Mutations in an antibody Fv modelled against a plant cupin domain

The starting design is an antibody Fv that sits across the strands of an (S)-ureidoglycine aminohydrolase cupin domain-containing protein from flowering plants (Mesangiospermae). All structures and binding outcomes here are computed, and none has been measured.

Target sequence: MAPKGPSRHGAPFAVNRWGCPPSKFPWTYSAKETCYLLKGKVKVYPEGSADEYVEIKAGDFVVFPKGMSCTWDVSETVDKHYNFE

Starting design: VH: QVQLVQSGAEVKKPGSSVKVSCKASGGFFKNYILSWVRQAPGQGLEWMGGIMSLYDSINYAQKFQGRVTITADESTSTAYMELSSLRSEDTAVYYCARHRVTKLLGIYRLHNNLKIWGQGTTVTVSS VL: QSALTQPASVSASPGQSITISCTGTSSDIDDDFYFSWYQQHPGKAPKLLIFDDDKRPSGVSHRFSGSKSGNTASLTISGLQAEDEADYYCSSFLAFFAPVFGTGTKVTVL

Predicted starting complex, target first:
């Protein structure tokens, strides 16, 4: 899903905003991504790690490495701030 | 083991500025969020702002916007907080503190809780 | 005013249990966000006691436990000891990755 435009709030940094309903989809990070999850819950399954995952929920601040391929398994509607390097 | 060592106590006049340093022993300043928290005598903890290295960004509490400047020198593993236009109400102990970071499956999680605290720097503002 | 409200003080005798509440406003604190707790002895920096609502860092006694319901976090100290006499602060965060601290609770051991 394409990212939303930059936030125009008085946020401490210029970030993009994105969200989606419960769904399951593949994703590949072409650049290092920093994200802060405002709402939701997702299991991120890195490719090549069988059934291993990192669970991310509202309040989590995470960094995904450049080049990582994964599957997002969203169980609760996501709303996040993110930025690329 | 990382420790945060802060600069020594300062006595300042109203209207001046103070710059407090916070050096990470062990020399590591990667994938961090470092916060500044103050505590006036007999009062609670008050977050002033922080620096997020992954965003090259600085976040200030609204109360201090325009008076506080947070910087970092990665080559010396030292962060700085400068508070300007000092008033007697700025008399406090100033802490730097580092947010907890964990890593799993190549993903870093930057936690909004403060694991490692500096020893504090007392700033007294008096005429 | 702080977005996280705590009782100003709590007192109990050694061996008793106490619970300190920390209540956020719905406009400032999302109920999905994590709470943490800090202990502060006089003249010392705060020490992290509880993170992620109910988790203890290594080296923190299991006499300290945390829980959360909605916008209210709770810290329970069981088997109260003289060294537990300190100030206790809850913490959460506002949007934009900013921590906020509760008003603080002084615990007195009688």

The prefixes H: and L: mark the binder's heavy and light chains, each numbered sequentially, and unprefixed residues belong to the target. CDR-H3 runs alongside a target strand, with H:Tyr108 and H:Leu110 forming backbone hydrogen bonds to Val63 and Phe61. CDR-H2 lies against Phe13, Thr34 and Asn83, while the light chain covers Tyr36 and Lys57 to Phe61. Each mutant is built on and compared with the working design, the best so far.

1. H:Tyr55Thr/H:Ser57Tyr. In CDR-H2, H:Tyr55 contacts Phe13, Thr34 and Asn83 and hydrogen-bonds to the Thr34 backbone, while H:Ser57 touches Phe13. With these mutations, the complex is predicted to be more stable. The pose shifts, H:Thr55 keeps only Thr34, and H:Tyr57 meets Arg8 and hydrogen-bonds to Asn83. Less bulk at H:55 may let the loop settle, though neither mutation is isolated. This mutant becomes the working design.

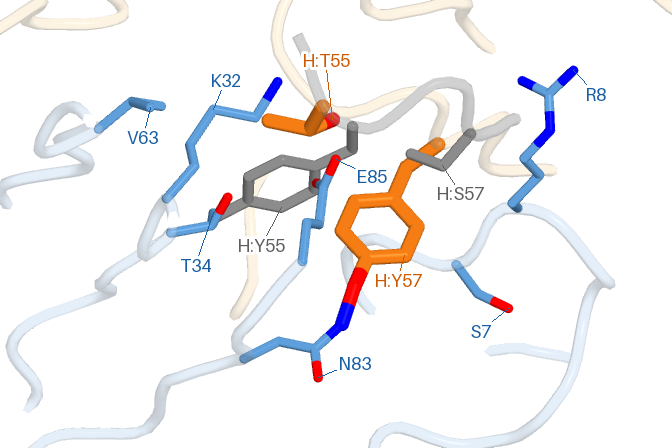
H:Tyr55Thr/H:Ser57Tyr near Arg8, Thr34 and Asn83, with the old binder overlaid on the new pose, old side chains gray, new ones orange and target residues blue. Dashes in these pictures mark polar contacts in a single prediction; the text goes by what most predictions agree on, which may be fewer bonds.

2. H:Ile107Ser/L:Tyr34Ile. H:Ile107, in CDR-H3, nestles among Val44, Val54, Val62, Phe64 and Met68, and L:Tyr34, in CDR-L1, hydrogen-bonds to Lys57 and Asp60. The pair greatly impairs predicted binding. No reliable pose emerges, so the new contacts are unknown. A small, polar serine plausibly leaves the hydrophobic pocket unfilled.

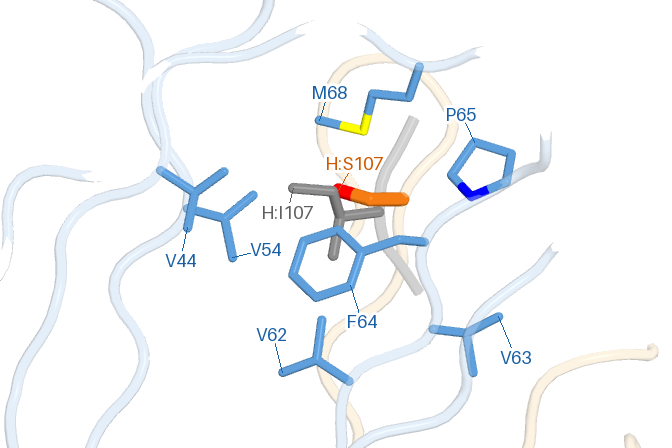
H:Ile107Ser with Val44, Val54, Val62, Phe64 and Met68.

3. H:Leu104Phe/L:Phe33Tyr. H:Leu104 rests on Val54, and L:Phe33 on Tyr36 and Gly59. Predicted binding after these mutations is about the same. H:Phe104 only grazes Glu52 to Val54, and L:Tyr33 lies against Ala58 and Gly59. Both positions seem peripheral enough to accept a different side chain. The working design is unchanged.

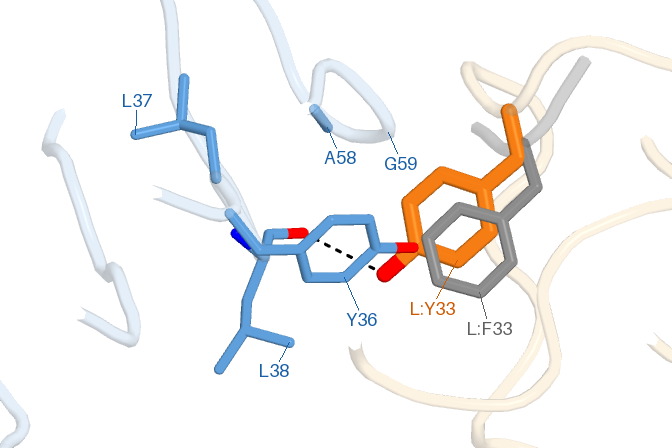
L:Phe33Tyr with Tyr36, Ala58 and Gly59.

4. L:Tyr34Ala/L:Phe96Leu. L:Tyr34 bonds to Lys57 and Asp60, while L:Phe96, in CDR-L3, touches Gly5, Pro6, Phe13, Tyr36 and His81. With both replaced, computed affinity holds roughly steady. In a shifted pose, L:Ala34 has no lasting contact and L:Leu96 just brushes Gly5 and Tyr36. Both rings appear dispensable, which points to H:Ile107Ser as the main liability in mutant 2. Neither mutation is retained.

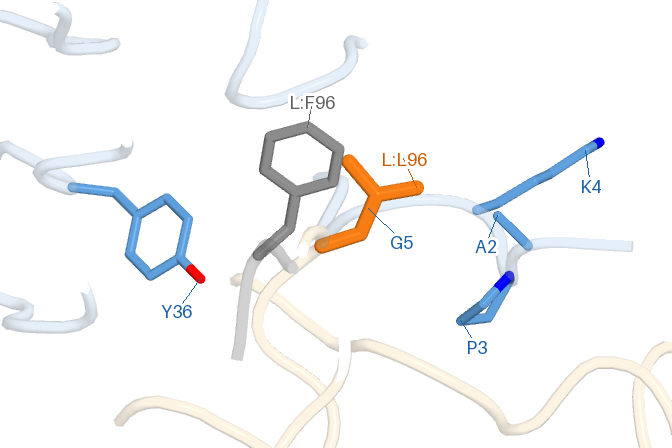
L:Phe96Leu near Gly5 and Tyr36, with the old binder overlaid on the new pose.

5. H:Tyr108Arg/H:Arg109Tyr. H:Tyr108 pairs with the Val63 backbone, while H:Arg109 forms a salt bridge with Asp60 and a hydrogen bond to the Glu55 backbone. This mutant is expected to bind less well than the working design. Both hydrogen bonds persist, and H:Tyr109 trades the salt bridge for packing against Val54, Ile56, Asp60 and Val62. The pose shifts and CDR-H2 loses contacts, but the cost cannot be assigned to either mutation.

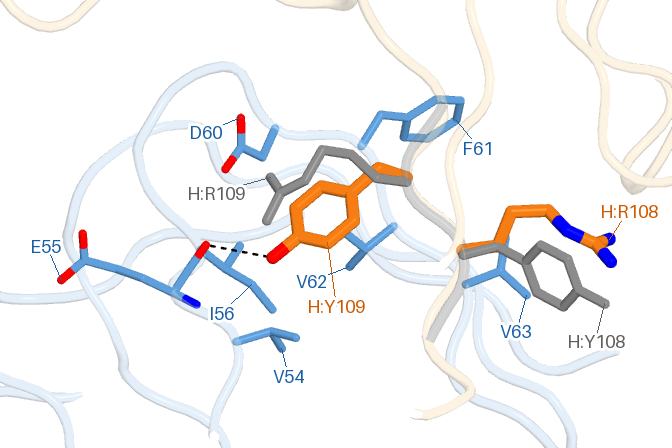
H:Tyr108Arg/H:Arg109Tyr along Val54 to Ile56 and Asp60 to Val63.

6. H:Asp56Thr/H:Gly106Leu. H:Asp56 sits near the like-charged Glu85, and H:Gly106 skims Val63 and Pro65. The mutated complex is modelled as about as stable as before. H:Thr56 makes a backbone hydrogen bond to Glu85, H:Leu106 remains marginal, and H:Tyr57 loses its bond to Asn83. The charge repulsion may be minor, or its relief offset. The working design stands.

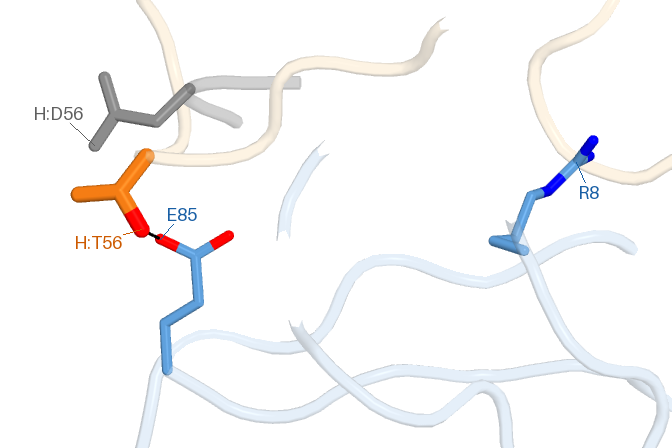
H:Asp56Thr with Arg8 and Glu85.

7. H:Tyr57Thr/H:Leu104Arg. H:Tyr57 engages Arg8 and Asn83, and H:Leu104 touches Val54. These mutations hardly move predicted binding. H:Thr57 contacts Phe13 instead, while H:Arg104 keeps Val54 and hydrogen-bonds to the Tyr53 backbone. H:104 is probably exposed enough to carry a charge, and the tyrosine at H:57 looks replaceable. The pair is not kept.

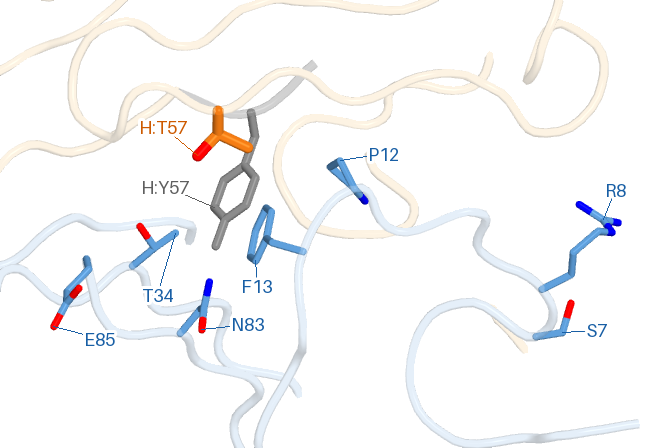
H:Tyr57Thr with Arg8, Phe13 and Asn83.

8. H:Thr55Ala/H:Tyr57Met. H:Thr55 rests on Thr34, and H:Tyr57 on Arg8 and Asn83. Computed binding afterwards is essentially unchanged. The pose shifts, with H:Ala55 still on Thr34 and H:Met57 on Phe13. Small size at H:55 seems to matter more than a hydroxyl. The working design remains.

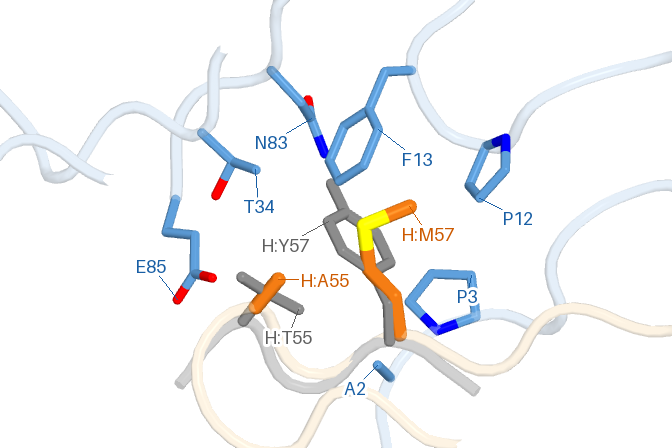
H:Thr55Ala/H:Tyr57Met with Phe13, Thr34 and Asn83.

9. H:Leu105Lys/L:Ala95Tyr. H:Leu105 covers Pro46, Glu52, Tyr53 and Val54, whereas L:Ala95 scarcely reaches Tyr36. With these mutations introduced, predicted affinity stays about level. The pose shifts, and H:Lys105 retains only Pro46. L:Tyr95 packs against Tyr36 and Leu38 and hydrogen-bonds to the Leu38 backbone, so a light-chain gain may cancel a heavy-chain loss. Neither is carried forward.

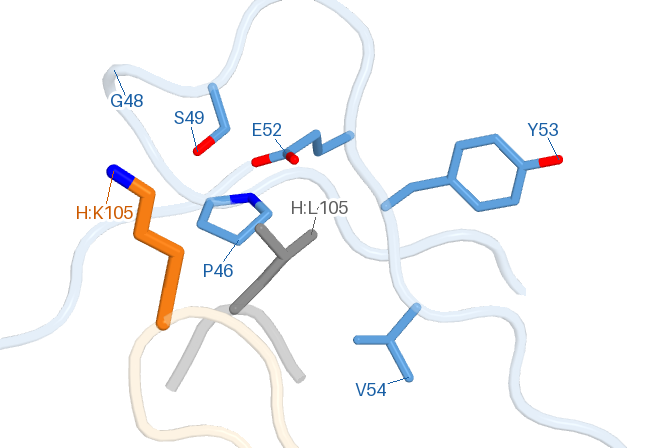
H:Leu105Lys with Pro46, Glu52, Tyr53 and Val54.

10. H:Leu110Val/L:Phe96Ile. H:Leu110 pairs with the Phe61 backbone and lies across Phe61 and Val63, while L:Phe96 spans Gly5, Pro6, Phe13, Tyr36 and His81. The mutant is predicted to hold the target less tightly than the working design. In a shifted pose, H:Val110 keeps Phe61 but misses Val63, and L:Ile96 retains only Phe13 and Tyr36. Since leucine was tolerated at L:96, the shorter side chain at H:110 is a plausible cause, though mutant 4 lost the same Val63 contact without evident cost.

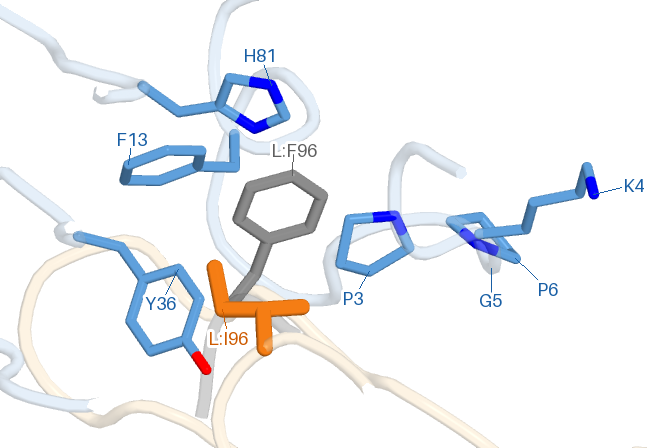
L:Phe96Ile with Pro6, Phe13, Tyr36 and His81.

11. H:Ile107Phe/H:Tyr108Ala. H:Ile107 fills the pocket around Val54 and Phe64, and H:Tyr108 pairs with the Val63 backbone. With these mutations, the complex is expected to be far less stable. H:Ala108 preserves the backbone bond, but H:Phe107 loses Val62, the pose shifts and several CDR-H2 contacts go. A rigid ring may fit the pocket poorly, and removing the tyrosine may also contribute.

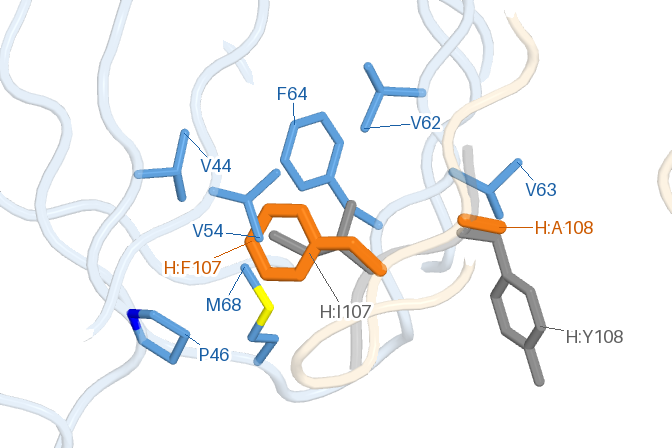
H:Ile107Phe/H:Tyr108Ala with Val44, Val54, Val62, Val63 and Phe64.

12. H:Ile107Gln/H:Tyr108Met. The same pocket-filling isoleucine and strand-pairing tyrosine are replaced. This pair sharply reduces predicted binding. The pose shifts and H:Met108 keeps the backbone bond, while H:Gln107 touches Val54, Phe64 and Met68 but loses Val44 and Val62. A polar amide probably suits this nonpolar site badly, although H:108 again changes with it.

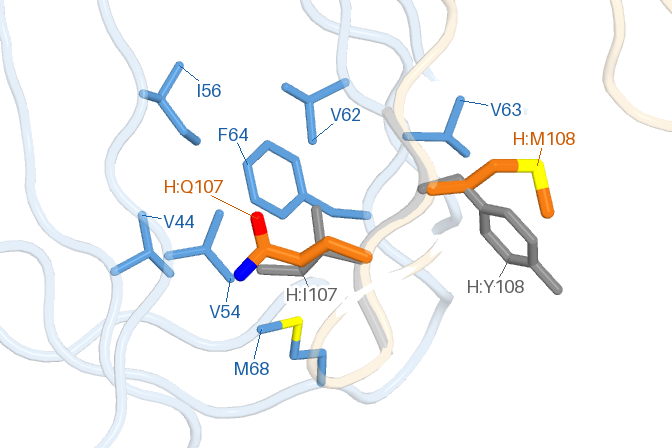
H:Ile107Gln/H:Tyr108Met with Val44, Val62, Val63, Phe64 and Met68.

13. H:Asp56Tyr/H:Leu104Trp. H:Asp56 lies close to Glu85, and H:Leu104 against Val54. Modelled binding after these mutations is weaker. H:Tyr56 packs against His9 and pairs with its backbone, and H:Trp104 stays on Val54. The pose shifts, however, with H:Ile107 losing Val44 and H:Leu110 losing Val63. Both positions accepted other substitutions, so one or both bulky rings may be displacing CDR-H3. The working design is kept.

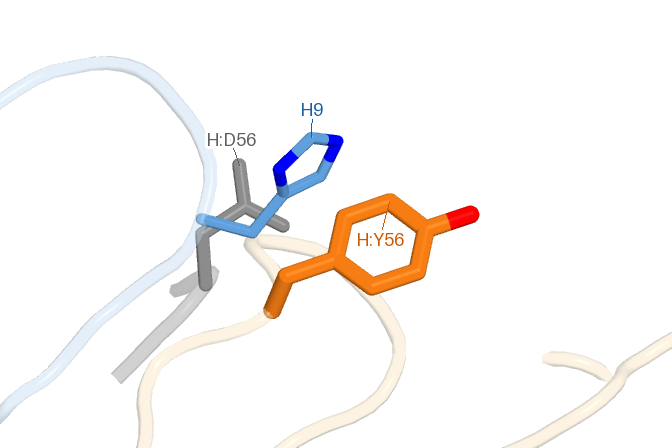
H:Asp56Tyr beside His9, with the old binder overlaid on the new pose.

14. H:Tyr57Ser/L:Phe33Ile. H:Tyr57 contacts Arg8 and Asn83, and L:Phe33 contacts Tyr36 and Gly59. Computed affinity is little changed by the pair. Neither new side chain keeps a persistent contact. Because restoring the original serine has no evident cost, the gain in mutant 1 more likely comes from H:Tyr55Thr. The working design stays.

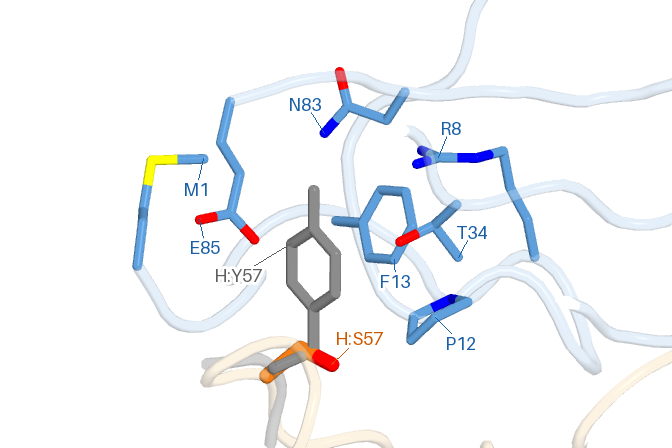
H:Tyr57Ser with Arg8, Phe13 and Asn83.

15. H:Arg109Phe/L:Phe33Val. H:Arg109 bonds to Asp60 and the Glu55 backbone, and L:Phe33 lies on Tyr36 and Gly59. This mutant is predicted to bind better than the working design. H:Phe109 packs against Val54, Ile56, Asp60 and Val62, while L:Val33 makes no stable contact. Since other changes at L:33 appeared neutral, covering this mostly hydrophobic patch probably outweighs the lost salt bridge. Tyrosine packs similarly in mutant 5, so the loss there may reflect its hydroxyl or H:Tyr108Arg. Both mutations are adopted.

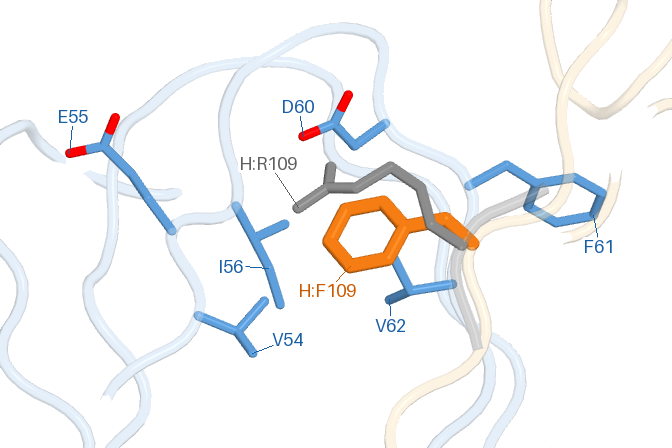
H:Arg109Phe with Val54, Ile56, Asp60 and Val62.

The best design overall carries H:Tyr55Thr/H:Ser57Tyr/H:Arg109Phe/L:Phe33Val. It is predicted to bind far better than the starting design, with a confidently modelled interface.

Final design: VH: QVQLVQSGAEVKKPGSSVKVSCKASGGFFKNYILSWVRQAPGQGLEWMGGIMSLTDYINYAQKFQGRVTITADESTSTAYMELSSLRSEDTAVYYCARHRVTKLLGIYFLHNNLKIWGQGTTVTVSS VL: QSALTQPASVSASPGQSITISCTGTSSDIDDDVYFSWYQQHPGKAPKLLIFDDDKRPSGVSHRFSGSKSGNTASLTISGLQAEDEADYYCSSFLAFFAPVFGTGTKVTVL

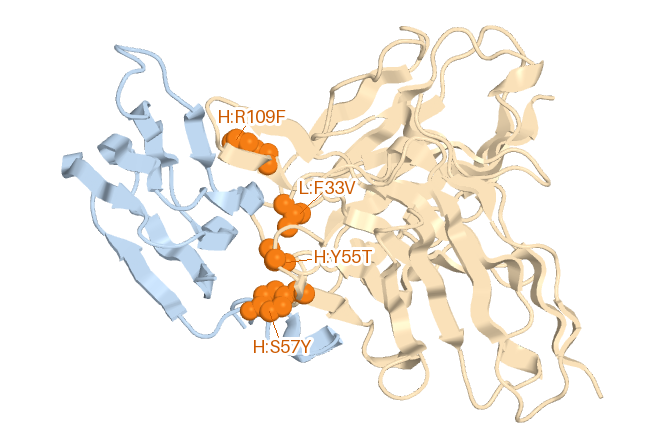
The whole final complex, with the target pale blue, the binder pale orange and side chains that differ from the start as orange spheres.

The predictions favor a binder whose CDR-H3 pairs with the backbone at Phe61 and Val63 and covers the neighbouring hydrophobic surface. They favor isoleucine at H:107 in the pocket of Val44, Val54, Phe64 and Met68, phenylalanine at H:109 over Val54, Ile56 and Val62, and leucine at H:110. Tyrosine is the safest choice at H:108, since every mutant lacking it fares worse, and a small residue at H:55 appears to suit Thr34. H:57, L:33 and L:34 look permissive. The changes to avoid are polar or aromatic replacements at H:107, a shorter side chain at H:110, and large rings at H:56 and H:104 together. Because every mutant carries two mutations, these preferences for individual positions remain inferences.